# Reading a Nanobody Interface on LYR Motif-Containing Protein 2

The target is LYR motif-containing protein 2 from Panpulmonata, and the sequence shown may be one domain of it.

Target sequence: MSYKTLKQFILRSEVLKLYRSFLRLSYKVEDKARRKELQYWIRSDFDSNKNHTEEEVIKMAISRGKLSLRELEQTIMIAK

The site is almost entirely helical and mixes aromatic, aliphatic and charged side chains. The binder is a 124-residue nanobody, whose variable loops are called CDR1, CDR2 and CDR3.

Starting sequence: QVQLQESGGGLEQAGDSLRLSCAASGLTISTNVMGWFRQAPGKEREFVAYIFPRGSLTYYTNSVKGRFTISRDNAKNTVYLQMNSLKPEDTAVYYCARVLIMSTDSGGLGADYWGQGTQVTVSS

None of these binders has been made or tested, so all structures and binding effects are predictions. Numbering runs sequentially along each chain and follows no antibody scheme. Mutations are always in the binder, and the residues they contact are the target's. Each design is built from, and compared with, the best one so far, called the current lead.

## Design 1

The starting binder has no reliable placement on the target, so its Met102 has no assignable partners. What does Met102Phe in CDR3 do?

It is predicted to strengthen binding greatly, and this design becomes the current lead. Phe102 packs against target Asp45, Phe46, Asn49, Ala61 and Gly65, and its backbone hydrogen-bonds to Asp45. A rigid ring probably fills this space between helices better than flexible methionine.

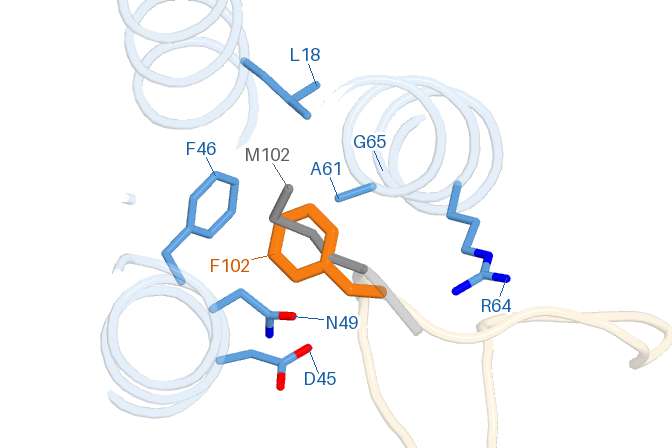
Met102Phe (old side chain gray, new orange) is shown with target residues in blue, including Asp45, Phe46, Asn49 and Ala61. The close-ups each come from a single predicted structure, whose polar contacts are dashed; the text follows the consensus of the predictions, so the two can differ.

## Design 2

Binder Ser56 has a backbone hydrogen bond to target Arg34, and Leu100 rests on Asp45. Ile101 packs against Phe22, Trp41, Ile42, Asp45, Phe46 and Ser68, with backbone bonds to Asp45 and Ser68. How do Ser56Arg, Leu100Gly and Ile101Leu fare?

The calculation favors them, and all three join the current lead. Leu101 keeps the same partners, Gly100 only grazes the surface, and binder Phe102 loses its backbone bond. Target Glu37 gains hydrogen bonds from the backbones of binder Gly55, Arg56 and Leu57, while binder Val99 settles on Trp41. Both loops may seat better, though no single mutation can be credited.

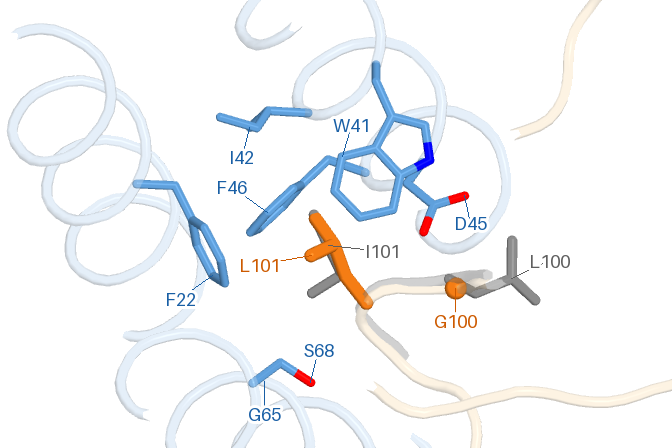
Ile101Leu and Leu100Gly appear with target Phe22, Trp41, Ile42, Asp45, Phe46 and Ser68.

## Design 3

Thr58 in CDR2 makes no lasting contact with the target. Does Thr58Ile matter?

Predicted binding is essentially unchanged, and the current lead stays. Ile58 also finds no partner, so its added hydrophobic surface presumably goes unused.

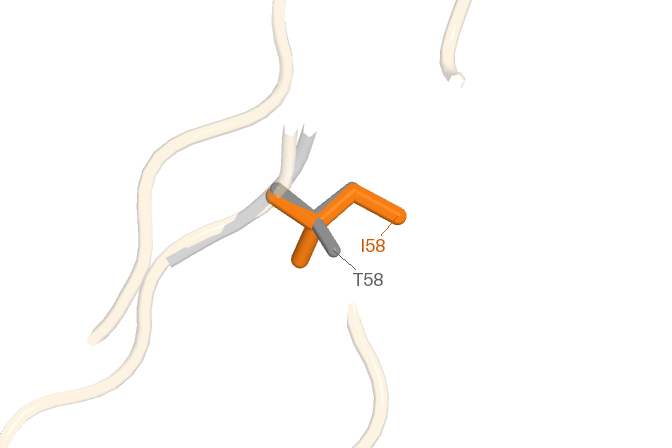
Thr58Ile is shown with no target residue near enough to draw.

## Design 4

The backbone of Arg56 bonds to target Arg34 and Glu37, Tyr59 lies on Thr75, Ile76 and Ala79, and Gly108 brushes Glu71. What follows from Arg56Tyr, Tyr59Trp and Gly108His?

Affinity is expected to fall sharply. Tyr56 trades the Arg34 bond for packing on target Ala33, Trp59 additionally reaches Leu38 and Leu72, and the His108 backbone bonds to Arg64. These mostly added contacts leave the decline unexplained.

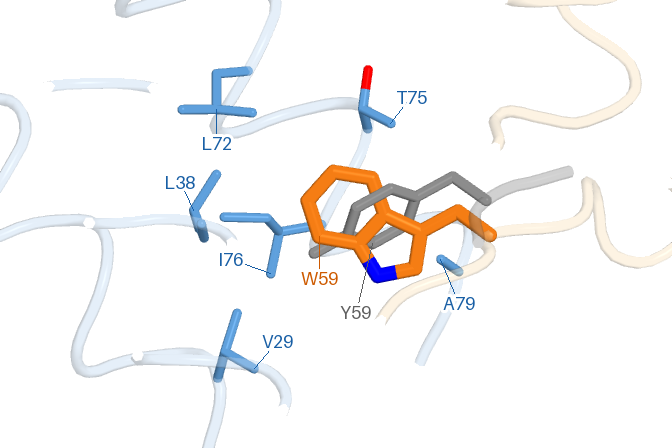
Tyr59Trp appears with target Leu38, Leu72, Thr75, Ile76 and Ala79.

## Design 5

Phe52 packs against target Glu37, Leu38 and Trp41, the Gly55 backbone bonds to Glu37, and Phe102 contacts Phe46, Asn49, Ala61 and Gly65. What about Phe52Leu, Gly55Asp and Phe102Ser?

The calculation strongly disfavors them and finds no dependable binding position. Removing both rings while placing an acid near Glu37 could cost packing and add repulsion.

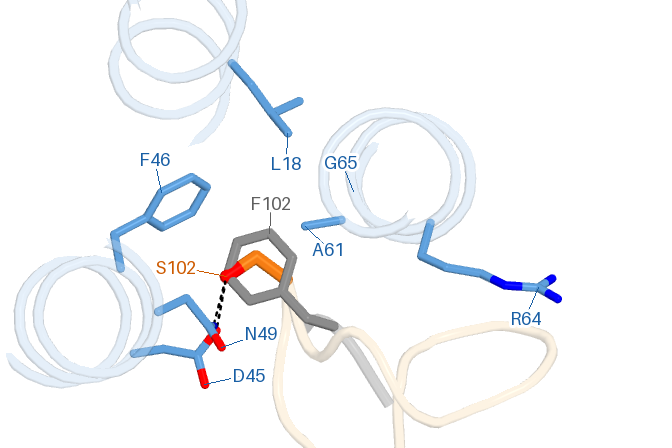
Phe102Ser appears with target Phe46, Asn49, Ala61 and Gly65.

## Design 6

Leu57 lies against target Arg34 and Leu38, with a backbone bond to Glu37. Tyr59 covers Thr75, Ile76 and Ala79, and Leu109 covers Ser68, Glu71 and Leu72. How do Leu57Tyr, Tyr59Leu and Leu109Gly compare?

This design is far inferior by the score. Tyr57 extends to target Val29, but Leu59 retains only Ala79, and Gly109 scarcely reaches Glu71. Thinner coverage of that helix is a plausible cause.

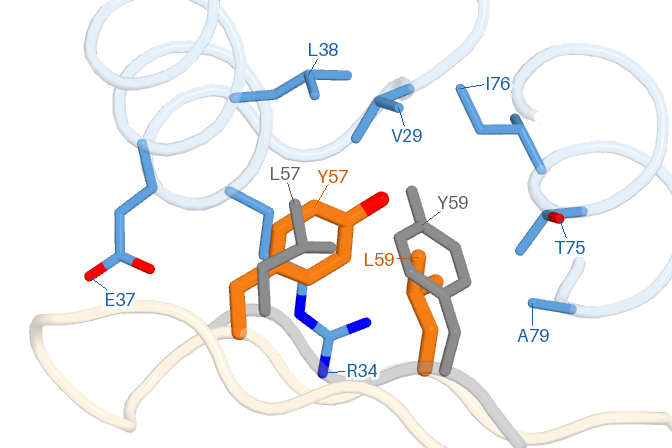
Leu57Tyr and Tyr59Leu appear with target Val29, Arg34, Leu38, Thr75 and Ala79.

## Design 7

Gly110 in CDR3 has no steady partner on the target. What is the effect of Gly110His?

It is predicted to destabilize the complex. His110 packs against target Arg64 and Leu67 and bonds to the Arg64 backbone, while binder Val99 leaves Trp41. Despite the new contacts, the loop may need glycine's small size or backbone freedom here.

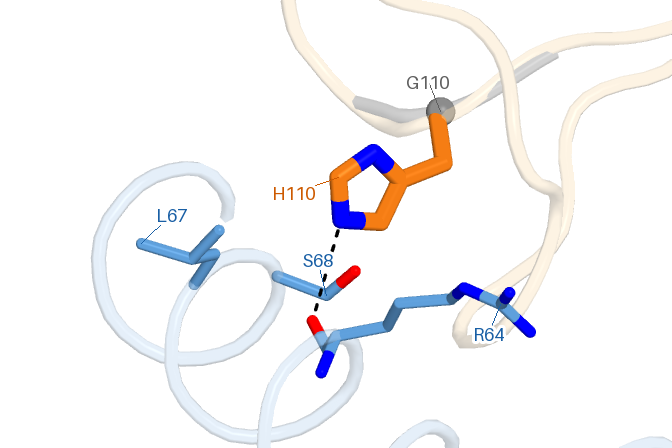
Gly110His appears with target Arg64, Leu67 and Ser68.

## Design 8

Arg54 packs against target Glu37 and bonds to it through its backbone. What does Arg54Asn change?

Expected affinity stays about level, and the current lead is kept. Asn54 preserves both interactions, although binder Gly55 and Arg56 lose their bonds to Glu37. Neither those bonds nor the positive charge at 54 seems essential.

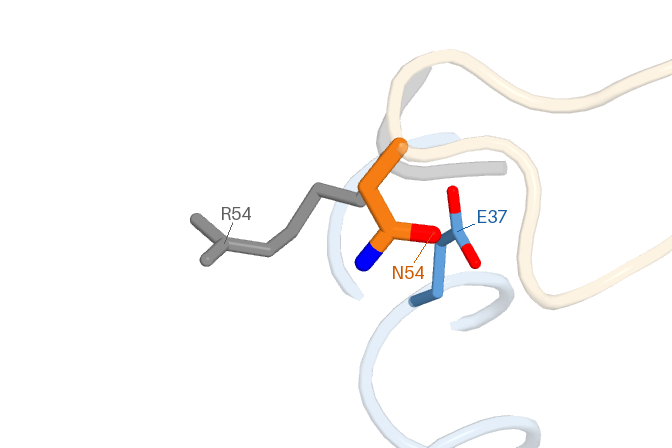
Arg54Asn appears with target Glu37.

## Design 9

Pro53 skims target Glu37, Leu101 sits among Phe22, Trp41, Ile42, Asp45, Phe46 and Ser68, and Gly110 has no partner. How do Pro53Phe, Leu101Met and Gly110Ile perform?

They are predicted to weaken binding considerably. Phe53 gains target Tyr40, Trp41 and a backbone bond to Glu37. Ile110 packs on Ser68, while Met101 and binder Leu109 stop doing so. Bulk at 110 may be displacing its neighbors, though the mutations' effects cannot be separated.

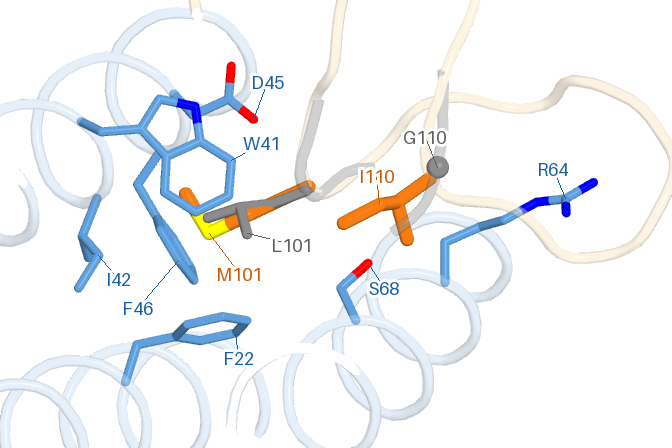
Leu101Met and Gly110Ile appear with target Phe22, Trp41, Phe46 and Ser68.

## Design 10

The Gly55 backbone bonds to target Glu37, while Leu101 and Phe102 both pack around Phe46. What happens with Gly55Asp, Leu101Arg and Phe102His?

A large loss of affinity is expected, and the binder has no reliable placement. Arginine and histidine probably suit this largely hydrophobic patch poorly, even with target Asp45 nearby, and Asp55 may repel Glu37.

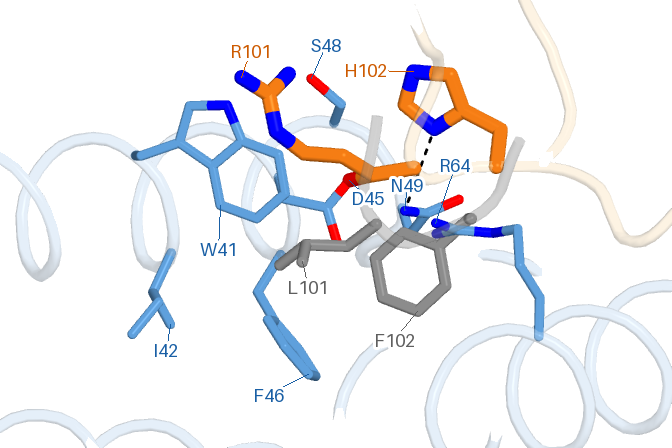
Leu101Arg and Phe102His appear with target Trp41, Ile42, Asp45 and Phe46.

## Design 11

Arg54 and Leu57 both bond to target Glu37 through their backbones, Leu57 also packs on Arg34 and Leu38, and Gly110 makes no steady contact. Where do Arg54Asn, Leu57Ile and Gly110Val lead?

The combination is heavily disfavored by the calculation, and its position on the target is uncertain. Since Asn54 alone is neutral, suspicion falls on Ile57 and Val110, whose branching near the backbone may restrict the loops.

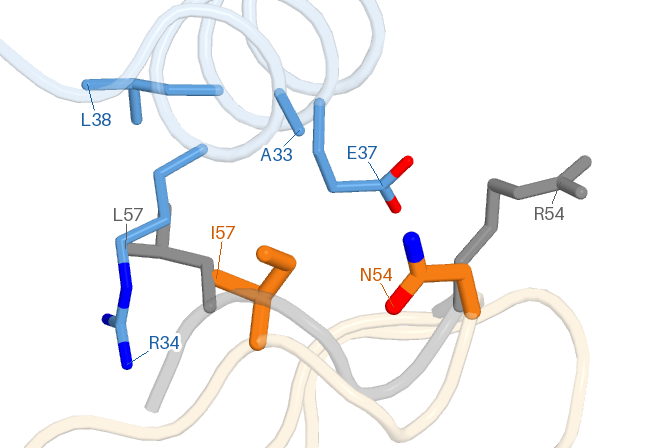
Leu57Ile and Arg54Asn appear with target Ala33, Arg34, Glu37 and Leu38.

## Design 12

Arg98 forms a salt bridge with target Asp45, Val99 touches Trp41, and Phe102 contacts Phe46, Asn49, Ala61 and Gly65. What do Arg98Asn, Val99Leu and Phe102Met do?

They are predicted to weaken binding. Leu99 keeps Trp41, but Asn98 loses the salt bridge and Met102 no longer packs on Gly65. Both losses may contribute, consistent with phenylalanine's advantage over methionine in design 1.

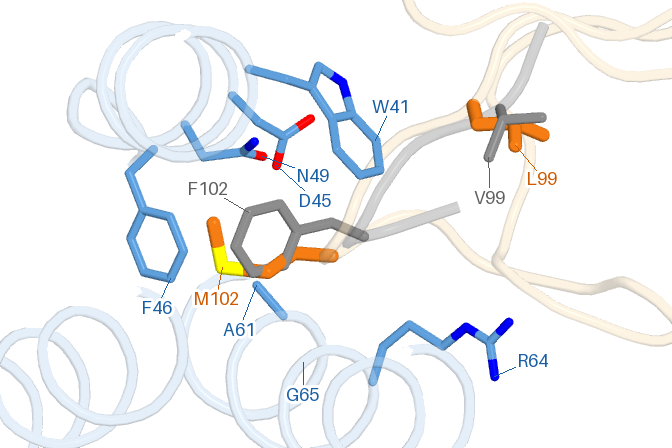
Phe102Met and Val99Leu appear with target Trp41, Asp45, Phe46 and Gly65.

## Design 13

In CDR2, Tyr50 rests on target Thr75, Phe52 on Glu37, Leu38 and Trp41, and Leu57 on Arg34 and Leu38. How do Tyr50Gly, Phe52Glu and Leu57Tyr fare?

The result is much inferior by the score, with no well-defined complex. Gly50 gives up a packing surface, and Glu52 would put negative charge beside Glu37 and hydrophobic residues. Either could unseat the loop.

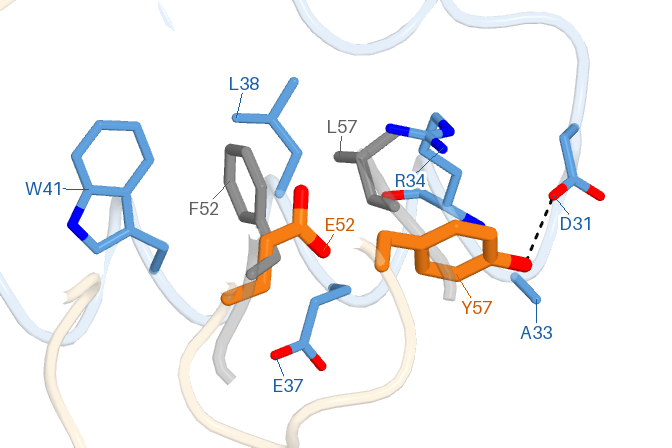
Leu57Tyr and Phe52Glu appear with target Arg34, Glu37, Leu38 and Trp41.

## Design 14

Arg54 contacts target Glu37, Leu101 packs among Phe22, Trp41, Ile42 and Phe46, and Phe102 spans Phe46 to Gly65. What comes of Arg54Lys, Leu101Gly and Phe102Met?

The complex is predicted to be greatly destabilized. Lys54 keeps its Glu37 contacts, and Met102 shifts toward target Val15 and Leu18. Gly101 retains only a backbone bond to Ser68, so lost hydrophobic packing is a likely contributor.

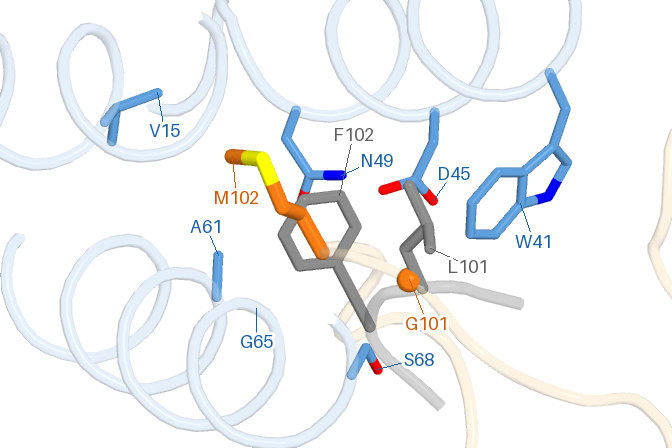
Phe102Met and Leu101Gly appear with target Val15, Trp41, Asp45, Asn49 and Ser68.

## Design 15

Binder Val33 in CDR1 packs against target Trp41. What difference does Val33Leu make?

The calculation rates the two about equally, and the current lead stands. Leu33 still touches Trp41, which gains binder Pro53 as a partner and loses Val99. The ring seems to accept different arrangements of aliphatic neighbors.

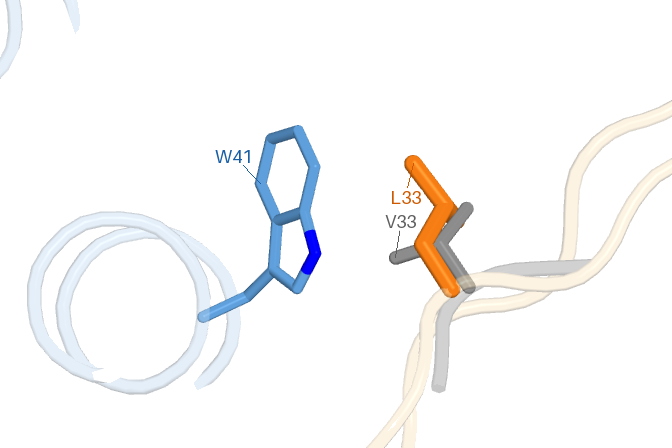
Val33Leu appears with target Trp41.

## Design 16

Phe52 lies across target Glu37, Leu38 and Trp41. How does Phe52Ile behave on its own?

It is expected to reduce affinity steeply. Ile52 holds only Trp41, and backbone bonds disappear from binder Arg54 and Gly55 to Glu37 and from binder Arg56 to Arg34. The broad ring probably both packs and positions CDR2, which a smaller hydrophobic group fails to do.

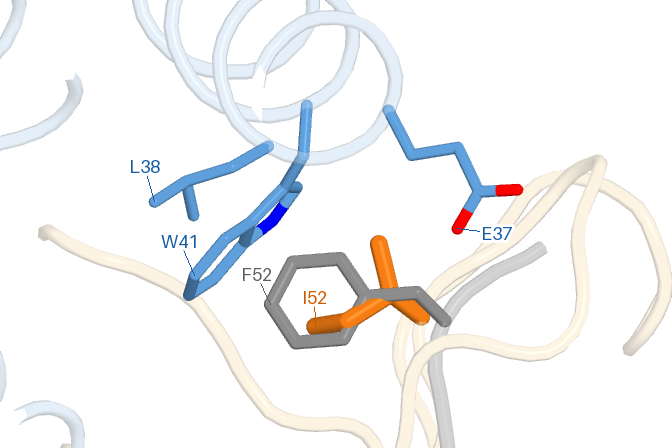
Phe52Ile appears with target Glu37, Leu38 and Trp41.

## Design 17

Arg54 packs on and bonds to target Glu37, Ser103 brushes Arg64, and Gly110 lacks a partner. What about Arg54Ser, Ser103Val and Gly110Ala?

Much weaker binding is predicted. Ser54 swaps packing on Glu37 for a side-chain hydrogen bond, while Val103 and Ala110 make only glancing contact. Binder Gly55 and Arg56 lose their backbone bonds to the target, but similar losses are largely tolerated in design 8. Replacing Gly110 may again play a part.

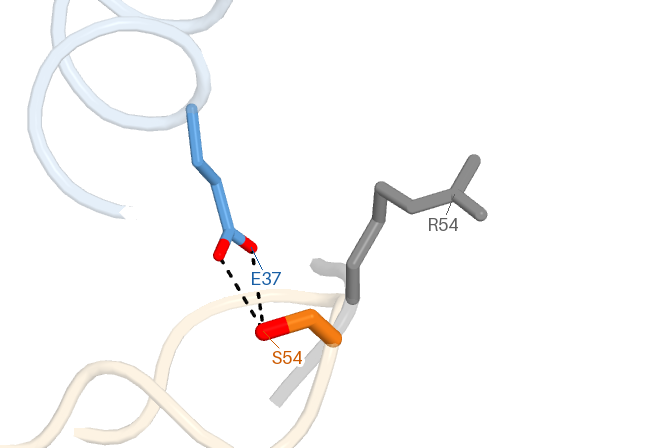
Arg54Ser appears with target Glu37.

## Design 18

Tyr59 packs against target Thr75, Ile76 and Ala79. What does Tyr59Arg do?

The calculation disfavors it by a wide margin. Arg59 touches Thr75 and Ile78 but abandons Ile76 and Ala79. Binder Tyr50 and Leu57 also lose packing, and binder Lys65 loses its bond to the Ile78 backbone. A flexible, charged side chain probably fits this mostly nonpolar surface less well than tyrosine.

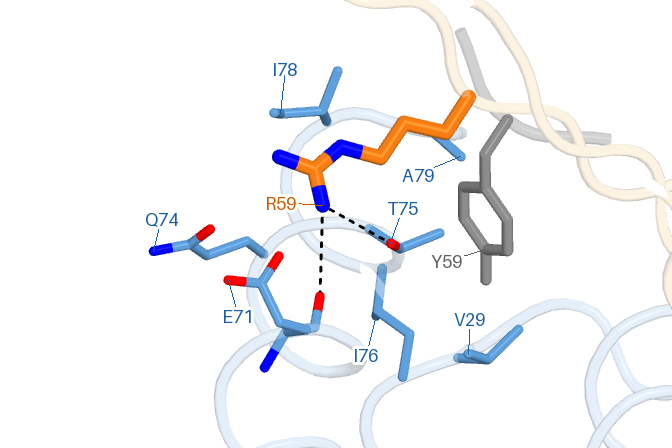
Tyr59Arg appears with target Thr75, Ile76, Ile78 and Ala79.

## Design 19

Pro53 grazes target Glu37, the Gly55 backbone bonds to it, and Gly108 skims Glu71. How do Pro53Val, Gly55His and Gly108Asp compare?

Expected affinity drops markedly. Val53 remains peripheral, His55 keeps the Glu37 bond, and the Asp108 backbone bonds to target Arg64. The contacts offer little explanation, though replacing proline and glycines may change the loop shapes.

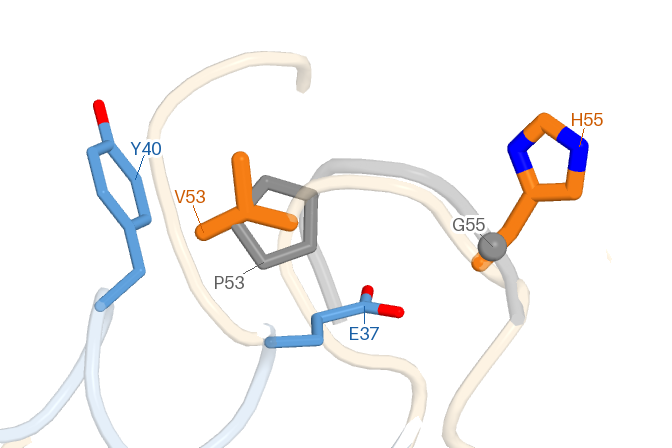
Gly55His and Pro53Val appear with target Glu37 and Tyr40.

## What the target wants

Design 2 is the best overall, carrying Ser56Arg, Leu100Gly, Ile101Leu and Met102Phe. It is predicted to bind far more strongly than the starting design, with a confidently modelled interface.

Final sequence: QVQLQESGGGLEQAGDSLRLSCAASGLTISTNVMGWFRQAPGKEREFVAYIFPRGRLTYYTNSVKGRFTISRDNAKNTVYLQMNSLKPEDTAVYYCARVGLFSTDSGGLGADYWGQGTQVTVSS

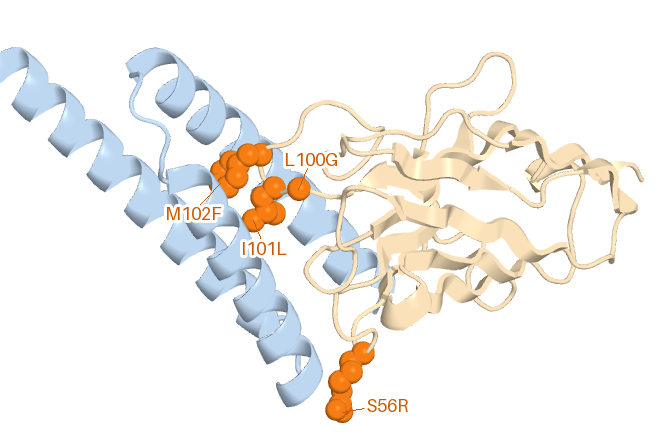
The final complex shows the target in pale blue, the binder in pale orange and the side chains changed from the start as orange spheres.

In CDR3, the predictions favor phenylalanine at 102 beside target Phe46 and Ala61, and leucine or a similar branched aliphatic residue at 101 among Phe22, Trp41 and Ile42. Binder Arg98 supplies a positive charge for target Asp45, and binder Leu109 covers Leu72, although neither is changed in isolation.

In CDR2, they favor phenylalanine at 52 against target Leu38 and Trp41, and tyrosine at 59 against Thr75, Ile76 and Ala79. Binder Tyr50 and Leu57 add packing, and the backbone of residues 54 to 57 engages target Glu37. Leucine at 33, asparagine at 54 and isoleucine at 58 are each tolerated without predicted gain.

The predictions argue against shrinking the main hydrophobic side chains, putting charge on their packing surfaces or replacing binder Gly110. Binder Pro53, Gly55 and Gly108 also look safer left alone, though that evidence comes only from combined mutations. Added contacts do not by themselves make a design better by the calculation.